Binder design against a reactive intermediate/imine deaminase

Target, a reactive intermediate/imine deaminase: MKTKVTAKNAPAASGPFSHAVRANGLIFTSGQIGLTKEGKLLAGTLKDQIHQIMKNLQAVLKAADVTFADVVKTTIYVTDMSVYGDINEVYGSYFKDPFPAREVICVKALPLGATVEISLVAVDPSDTCCGGDCCDQCK

Starting minibinder: NSIEIEEVEYEYDEDEEEYLIYIKYDGEEYKGDYFYDILALFDKNGHFLGAAQLDGDEELEELINANPDKFIEEIKKIVKRLLLKVENQ

Here is the predicted structure of the unmutated complex.
């Protein structure tokens, strides 16, 4: 069974996708590009755009009642690997050790001419009893 | 580490559900967005300068209500850290 996550403070999901889907104690986000709430790519520096991506993702995580600390996997798509250092700087500001598993993939194009897209997988610790510390009999 | 933050003011933005932070340093104005335990800092032209989380397990949102002076102190520490990184680049 899966449930839809809708984030009112993320750019609208205008198409056949959800902001995120919750299933079996996991949250899978759609990829986010640097859209403003008005649905346009943010004008600005590359770092401005990467921060906008992280802010959009955080709005989705909030709607799912999880935080960046609950993220276990990130996937980062770029159209040019030269941006790798800027990604590490901005992206890294949102995480603490232990960092999520991660991959960065260079692709030919992204939606609307975006240069970076990021998706997340997070765990929801409140959805699992015997997978966590909630029950003595599981230990 | 000689950065001295002159003023910090804040207000709540109901539309964005975040705190807007106004900082004065060295005669210049900086803006911050505080949301979900992250402070993002911008220059006066709106360009991103950096972001940082609180040190430790404090929840600044709870602190805003209970002890605004300590909230201001924690914001100043984060802003000093971010501005030092910018000046050393």
């Amino acid at each position: 069974m899966k449930t839809k996550v809708t984030a009112k403070n993320a750019p609208a999901a205008s198409g056949p996708f959800s902001h995120a889907v919750r299933a079996n104690g996991l949250i899978f986000t759609s990829g986010q590009i640097g859209l403003t709430k008005e649905g346009k790519l943010l004008a600005g520096t590359l770092k401005d755009q990467i921060h906008q991506i992280m802010k959009n993702l955080q709005a989705v995580l909030k709607a799912a009642d999880v935080t960046f600390a609950d993220v276990v996997k990130t996937t980062i798509y770029v159209t040019d690997m030269s941006v790798y250092g800027d990604i590490n700087e901005v992206y890294g500001s949102y995480f603490k050790d232990p960092f999520p598993a991660r991959e960065v993939i260079c692709v030919k194009a992204l939606p609307l001419g975006a240069t970076v897209e990021i998706s997340l997988v997070a765990v929801d610790p409140s959805d699992t009893c015997c997978g966590g510390d909630c029950c003595d009999q599981c230990k | 580490n000689s950065i001295e933050i002159e003023e910090v003011e804040y207000e709540y933005d109901e539309d964005e559900e975040e705190y807007l932070i106004y900082i004065k340093y060295d005669g210049e104005e900086y803006k911050g967005d505080y949301f979900y335990d992250i402070l993002a800092l911008f220059d006066k032209n709106g360009h991103f300068l950096g972001a940082a989380q609180l040190d430790g397990d404090e929840e600044l949102e709870e602190l805003i209500n209970a002890n605004p002076d300590k909230f201001i102190e924690e914001i100043k520490k984060i802003v000093k850290r971010l501005l030092l990184k910018v000046e050393n680049q």

The target site ran across helices bearing Lys47, Asp48, His51, Lys55, Gln58, Lys62, Phe68, Val90, Ser93 and Tyr94, with loop residues such as Lys37, Thr67 and Lys96 around them. The binder met it with strands and loops. All structures and outcomes here came from computation, not from measured binding. Substitutions always refer to the binder, and each candidate was made from, and compared with, the running best.

1. With p.Tyr36Glu/p.Phe48Trp, the modelled interface improved. Loop residue 36 kept touching target Gln58 and exchanged packing against Lys62 for a salt bridge. In another loop, the larger Trp48 retained contact with target Lys47, His51 and Val90 and a backbone hydrogen bond to Asp48, and now reached Glu89. Either charge pairing or broader ring coverage could have helped. Both substitutions were carried forward.

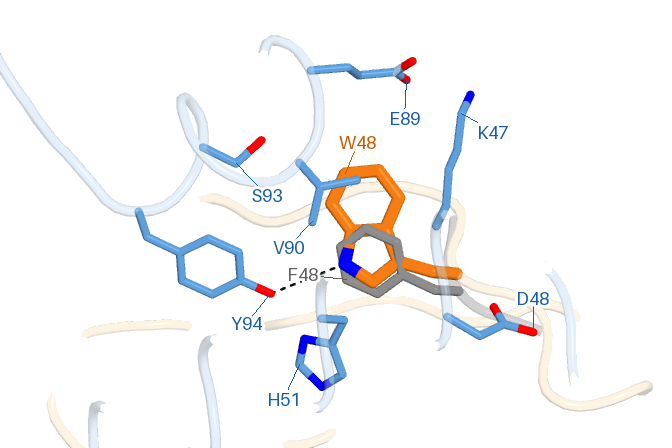
The p.Phe48Trp substitution beside target Lys47, His51, Glu89 and Val90, with the old side chain gray, the new one orange and target residues blue. Dashes in these pictures mark polar contacts in a single prediction; a bond that most other predictions lack is treated as absent in the text.

2. The p.Ala40Leu candidate underperformed severely in silico. On strand 4, Ala40 had only grazed target His51 and Tyr94, and with leucine no reliable complex was obtained. The space probably could not take a larger side chain, so alanine stayed.

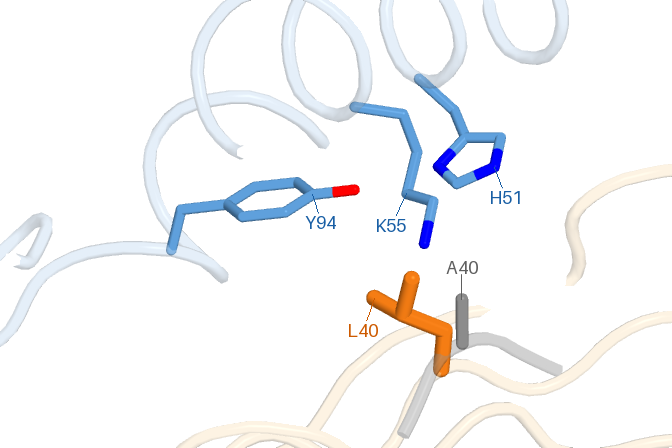
The p.Ala40Leu substitution with target His51, Lys55 and Tyr94.

3. The pair p.Ala51Glu/p.Gln53Glu was predicted to diminish binding greatly and was dropped. On strand 5, Ala51 had rested against target Tyr94, while Gln53 hydrogen-bonded to that residue's backbone and lay along Lys96. The variant could not be placed with confidence. Burying carboxylates here may have been costly, but neither substitution could be blamed individually.

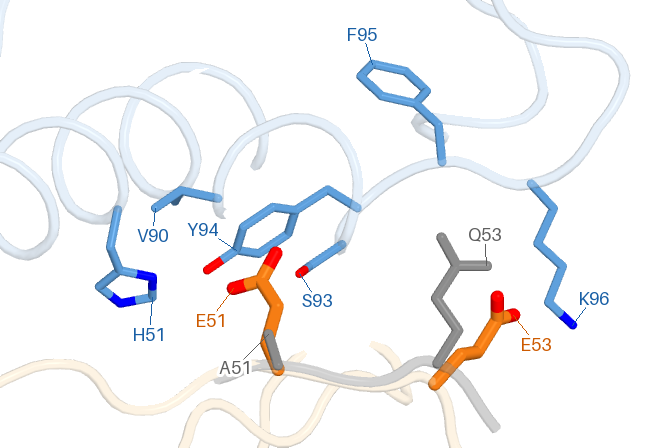
The p.Ala51Glu/p.Gln53Glu variant laid onto the earlier pose, beside target Ser93, Tyr94 and Lys96.

4. Under p.Asp15Glu/p.Glu18Asp/p.His47Tyr, the modelled interface deteriorated. Loop residue 15 remained marginal to target Asn9 and Lys37, and Asp18 on strand 2 preserved the salt bridge to target Lys55. In its loop, Tyr47 still touched target Thr45 but lacked histidine's hydrogen bond to Asp48. That loss was a plausible cause, although binder Glu17 gained a backbone hydrogen bond to target Lys62. None was kept.

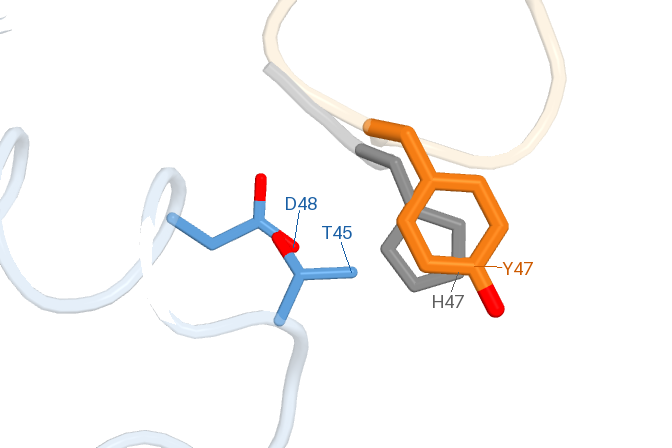
The p.His47Tyr substitution with target Thr45 and Asp48.

5. Combining p.Glu17Asp/p.Ala51Val/p.Gln53Glu made the modelled interface deteriorate sharply, and the running best stood. Glu17 on strand 2 had formed a salt bridge with target Lys8 and a hydrogen bond with Asn9, but the variant gave no dependable pose. Like candidate 3, it enlarged residue 51 and charged residue 53, so crowding near target Tyr94 and a misplaced charge both remained possible explanations.

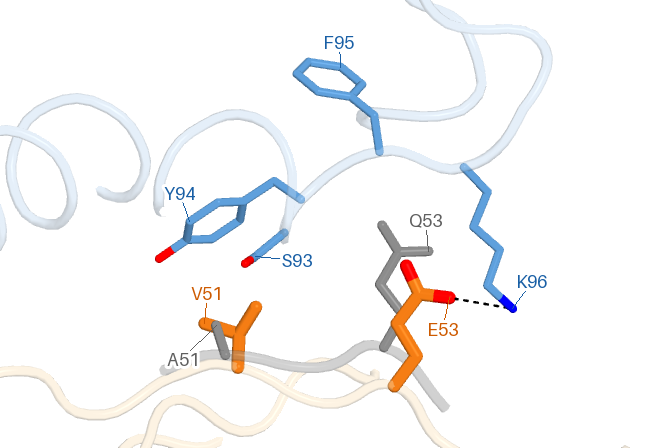
The p.Ala51Val/p.Gln53Glu substitutions with target Ser93, Tyr94, Phe95 and Lys96.

6. On its own, p.Ala51Gly outperformed the running best in silico and replaced it. Removing the methyl group ended the packing against target Tyr94, leaving a faint touch on Ser93. Binder Phe35 shifted from target His51 to Lys62, and binder His47 left target Thr45. The contacts did not readily explain the gain, though glycine may have let strand 5 settle more comfortably, consistent with the results for larger residues there.

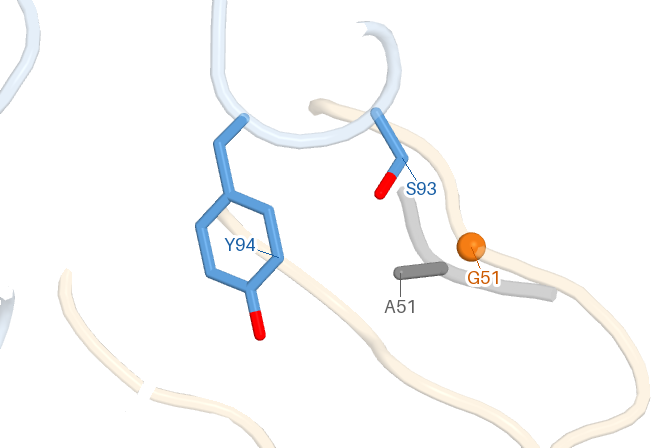
The p.Ala51Gly substitution with target Ser93 and Tyr94.

7. The substitution p.Phe35Trp was predicted to boost binding and was retained. On strand 3, phenylalanine had covered target Gln58 and Lys62, and tryptophan extended that coverage to Thr67 and Phe68. Binder Glu17 and Glu18 also gained polar contacts with target Lys62, and Glu18 with Gln58. The broader indole ring apparently suited this patch, where even polar side chains offered hydrocarbon stems to lie against.

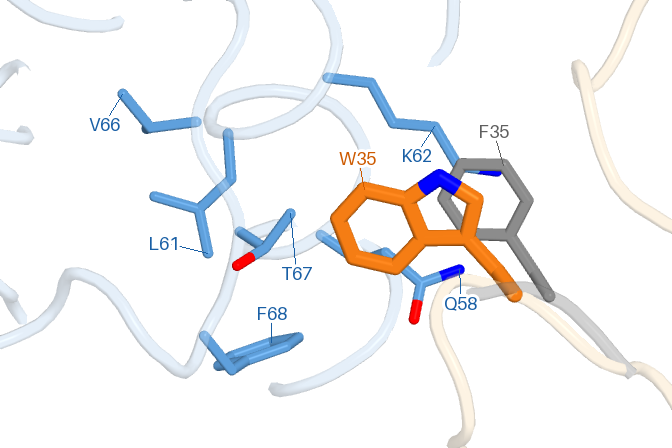
The p.Phe35Trp substitution with target Gln58, Lys62, Thr67 and Phe68.

8. With p.Tyr10Phe, the modelled interface was essentially unchanged. Neither residue at this strand 1 position made a lasting contact with the target, so the hydroxyl presumably mattered little. Tyrosine stayed.

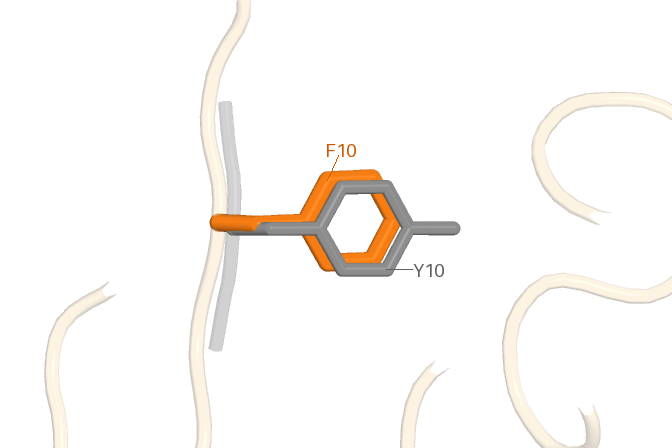
The p.Tyr10Phe substitution, with no target residue near enough to draw.

9. The pair p.Tyr10Phe/p.Gln53Asn performed on a par with the running best in silico and was not adopted. Residue 10 again stayed clear of the target. Gln53 had by now been hydrogen-bonding to the backbone of target Phe95. The shorter Asn53 bonded to the Tyr94 backbone instead, paired main chains with Ser93, and added Tyr94 to its packing against Phe95 and Lys96. Binder Asp55 and Asp57 engaged target Lys96, but binder Ile38 lost target Phe68. The added contacts brought no net benefit.

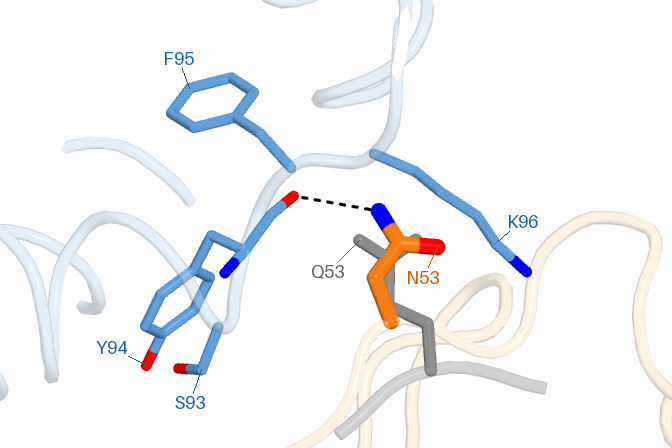
The p.Gln53Asn substitution with target Ser93, Tyr94, Phe95 and Lys96.

10. For p.Glu17Asp/p.Phe42Val/p.Gln53Asn, the modelled interface improved, and all three were carried forward. Asp17 gave up a backbone hydrogen bond to target Lys62, and Val42 on strand 4 barely reached target His51, against which phenylalanine had packed. Asn53 repeated its contacts from candidate 9, and binder Asp55 again formed a backbone hydrogen bond with target Lys96. Since asparagine had brought no gain before, it could not take sole credit. The smaller neighbours may have eased the fit.

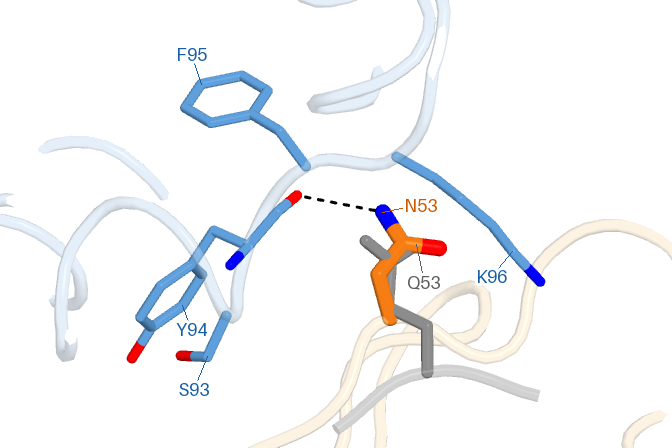
The p.Gln53Asn substitution beside target residues Ser93 to Lys96.

11. The set p.Trp35Asp/p.Asp55Ala/p.Glu87Leu was predicted to diminish binding substantially and was discarded. Asp35 made a salt bridge to target Lys62 and a backbone hydrogen bond to Gln58, but abandoned Thr67 and Phe68. Binder Asp17 also paired with target Lys62, while binder Glu18 lost it. Loop residue 55 kept its backbone bond to target Lys96, and residue 87 in helix 2 stayed off the interface. Losing the indole was the likeliest cause, though it was not isolated.

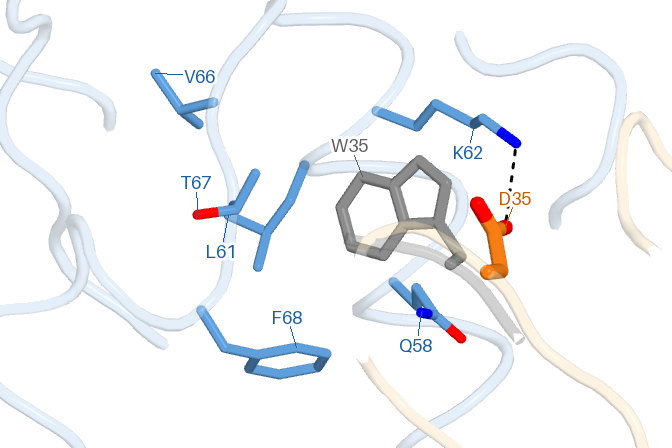
The p.Trp35Asp substitution with target Gln58, Lys62, Thr67 and Phe68.

12. On the updated background, p.Ala40Leu underperformed heavily in silico and was set aside. Alanine's light touch on target His51 and Tyr94 again gave way to an unreliable pose. The intervening substitutions had apparently made no room for leucine.

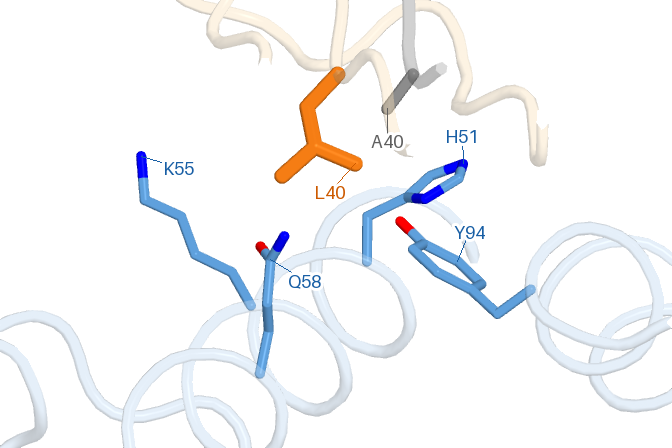
The p.Ala40Leu substitution with target His51, Lys55, Gln58 and Tyr94.

13. After p.Glu36Lys, the modelled interface deteriorated markedly, so glutamate stayed. Both residues packed against target Thr67, and binder Asp55 lost its backbone hydrogen bond to target Lys96. These contacts hardly accounted for so large a decline. Repulsion from the lysine-rich site was a reasonable inference, although Glu36 no longer had its earlier salt bridge to target Lys62.

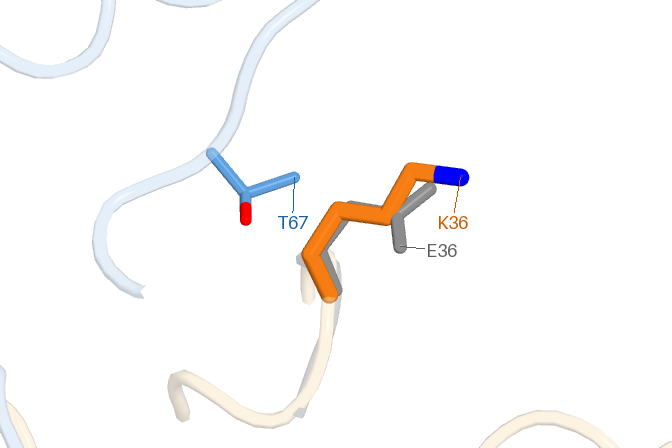
The p.Glu36Lys substitution with target Thr67.

14. The candidate p.Asp33His/p.Ile38Val/p.Asn53Lys underperformed in silico and was not kept. His33 on strand 3 forfeited the salt bridge to target Lys55, as did binder Glu18. Val38 on strand 4 still touched target Tyr94. Lys53 kept its packing and its main-chain bond to target Ser93, but lost the hydrogen bond to Tyr94 and put positive charge beside Lys96, to which binder Asp55 no longer bonded. Poorer charge matching probably contributed.

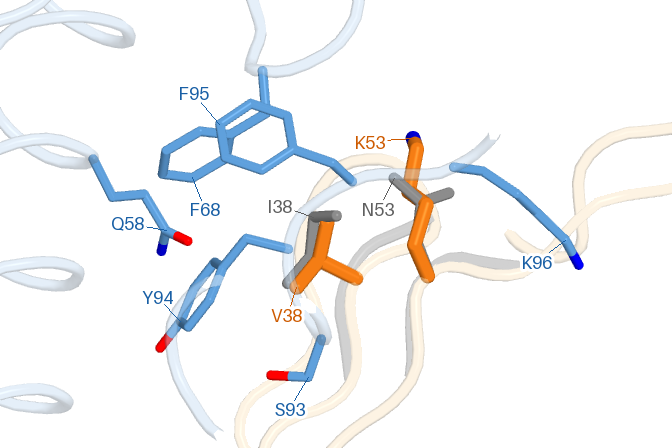
The p.Ile38Val/p.Asn53Lys substitutions with target Phe68, Ser93, Tyr94 and Lys96.

15. With p.Glu16Gln, predicted binding held about level, and the running best stood. This loop residue lost its salt bridge to target Lys37 while keeping contact with Asn9 and a backbone hydrogen bond to Lys62. The bridge seemed dispensable, as solvent-exposed ion pairs often are.

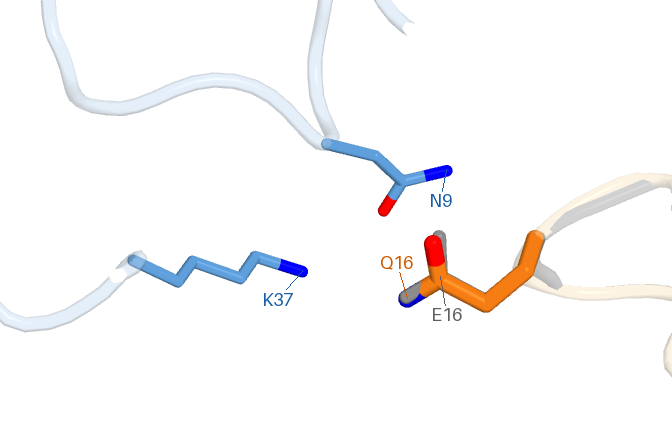
The p.Glu16Gln substitution with target Asn9 and Lys37.

16. The combination p.Ile38Ala/p.His47Lys/p.Asn53Val was predicted to diminish binding drastically and was not adopted. Ile38 had packed against target Tyr94, His47 had hydrogen-bonded to target Asp48, and Asn53 had engaged target Ser93 through Lys96. No trustworthy complex remained, so the cost of each change could not be separated.

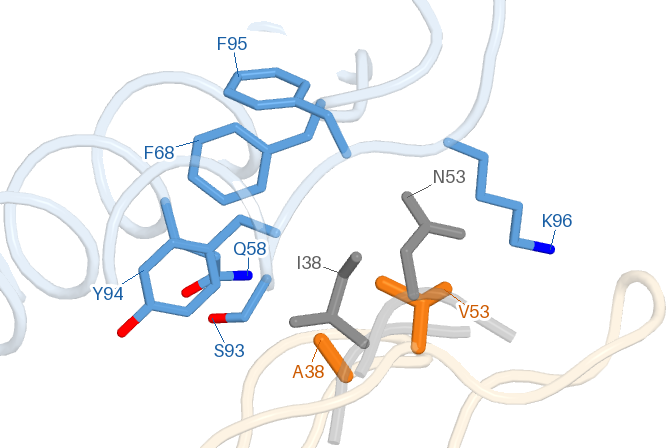
The p.Ile38Ala/p.Asn53Val substitutions with target Phe68, Ser93, Tyr94 and Lys96.

The overall best was candidate 10, carrying p.Glu17Asp/p.Phe35Trp/p.Tyr36Glu/p.Phe42Val/p.Phe48Trp/p.Ala51Gly/p.Gln53Asn. It far outperformed the starting design in silico, with a confidently predicted interface.

Final minibinder: NSIEIEEVEYEYDEDEDEYLIYIKYDGEEYKGDYWEDILALVDKNGHWLGGANLDGDEELEELINANPDKFIEEIKKIVKRLLLKVENQ

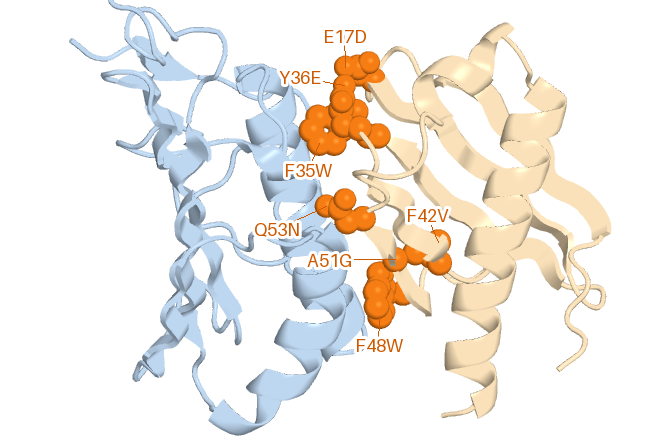
The final complex, with the target pale blue, the binder pale orange and side chains that differ from the start as orange spheres.

The predictions favored broad aromatic side chains at binder position 35, over target Gln58, Lys62, Thr67 and Phe68, and less certainly at 48, over target Lys47, His51, Glu89 and Val90. They favored very small residues near target Tyr94, namely alanine at binder 40 and glycine at 51, with hydrophobic Ile38 packing alongside. A neutral amide at binder 53 suited the target backbone from Ser93 to Phe95, and binder His47 suited target Asp48, though neither was tested alone. Binder Glu18 and Asp33 matched target Lys55, and glutamate was preferred at 36, whereas the charge at 16 appeared optional. The changes to avoid were bulk at 40 and lysine at 36 and, on evidence from combined substitutions, larger residues at 51, charge at 53 and loss of the ring at 35.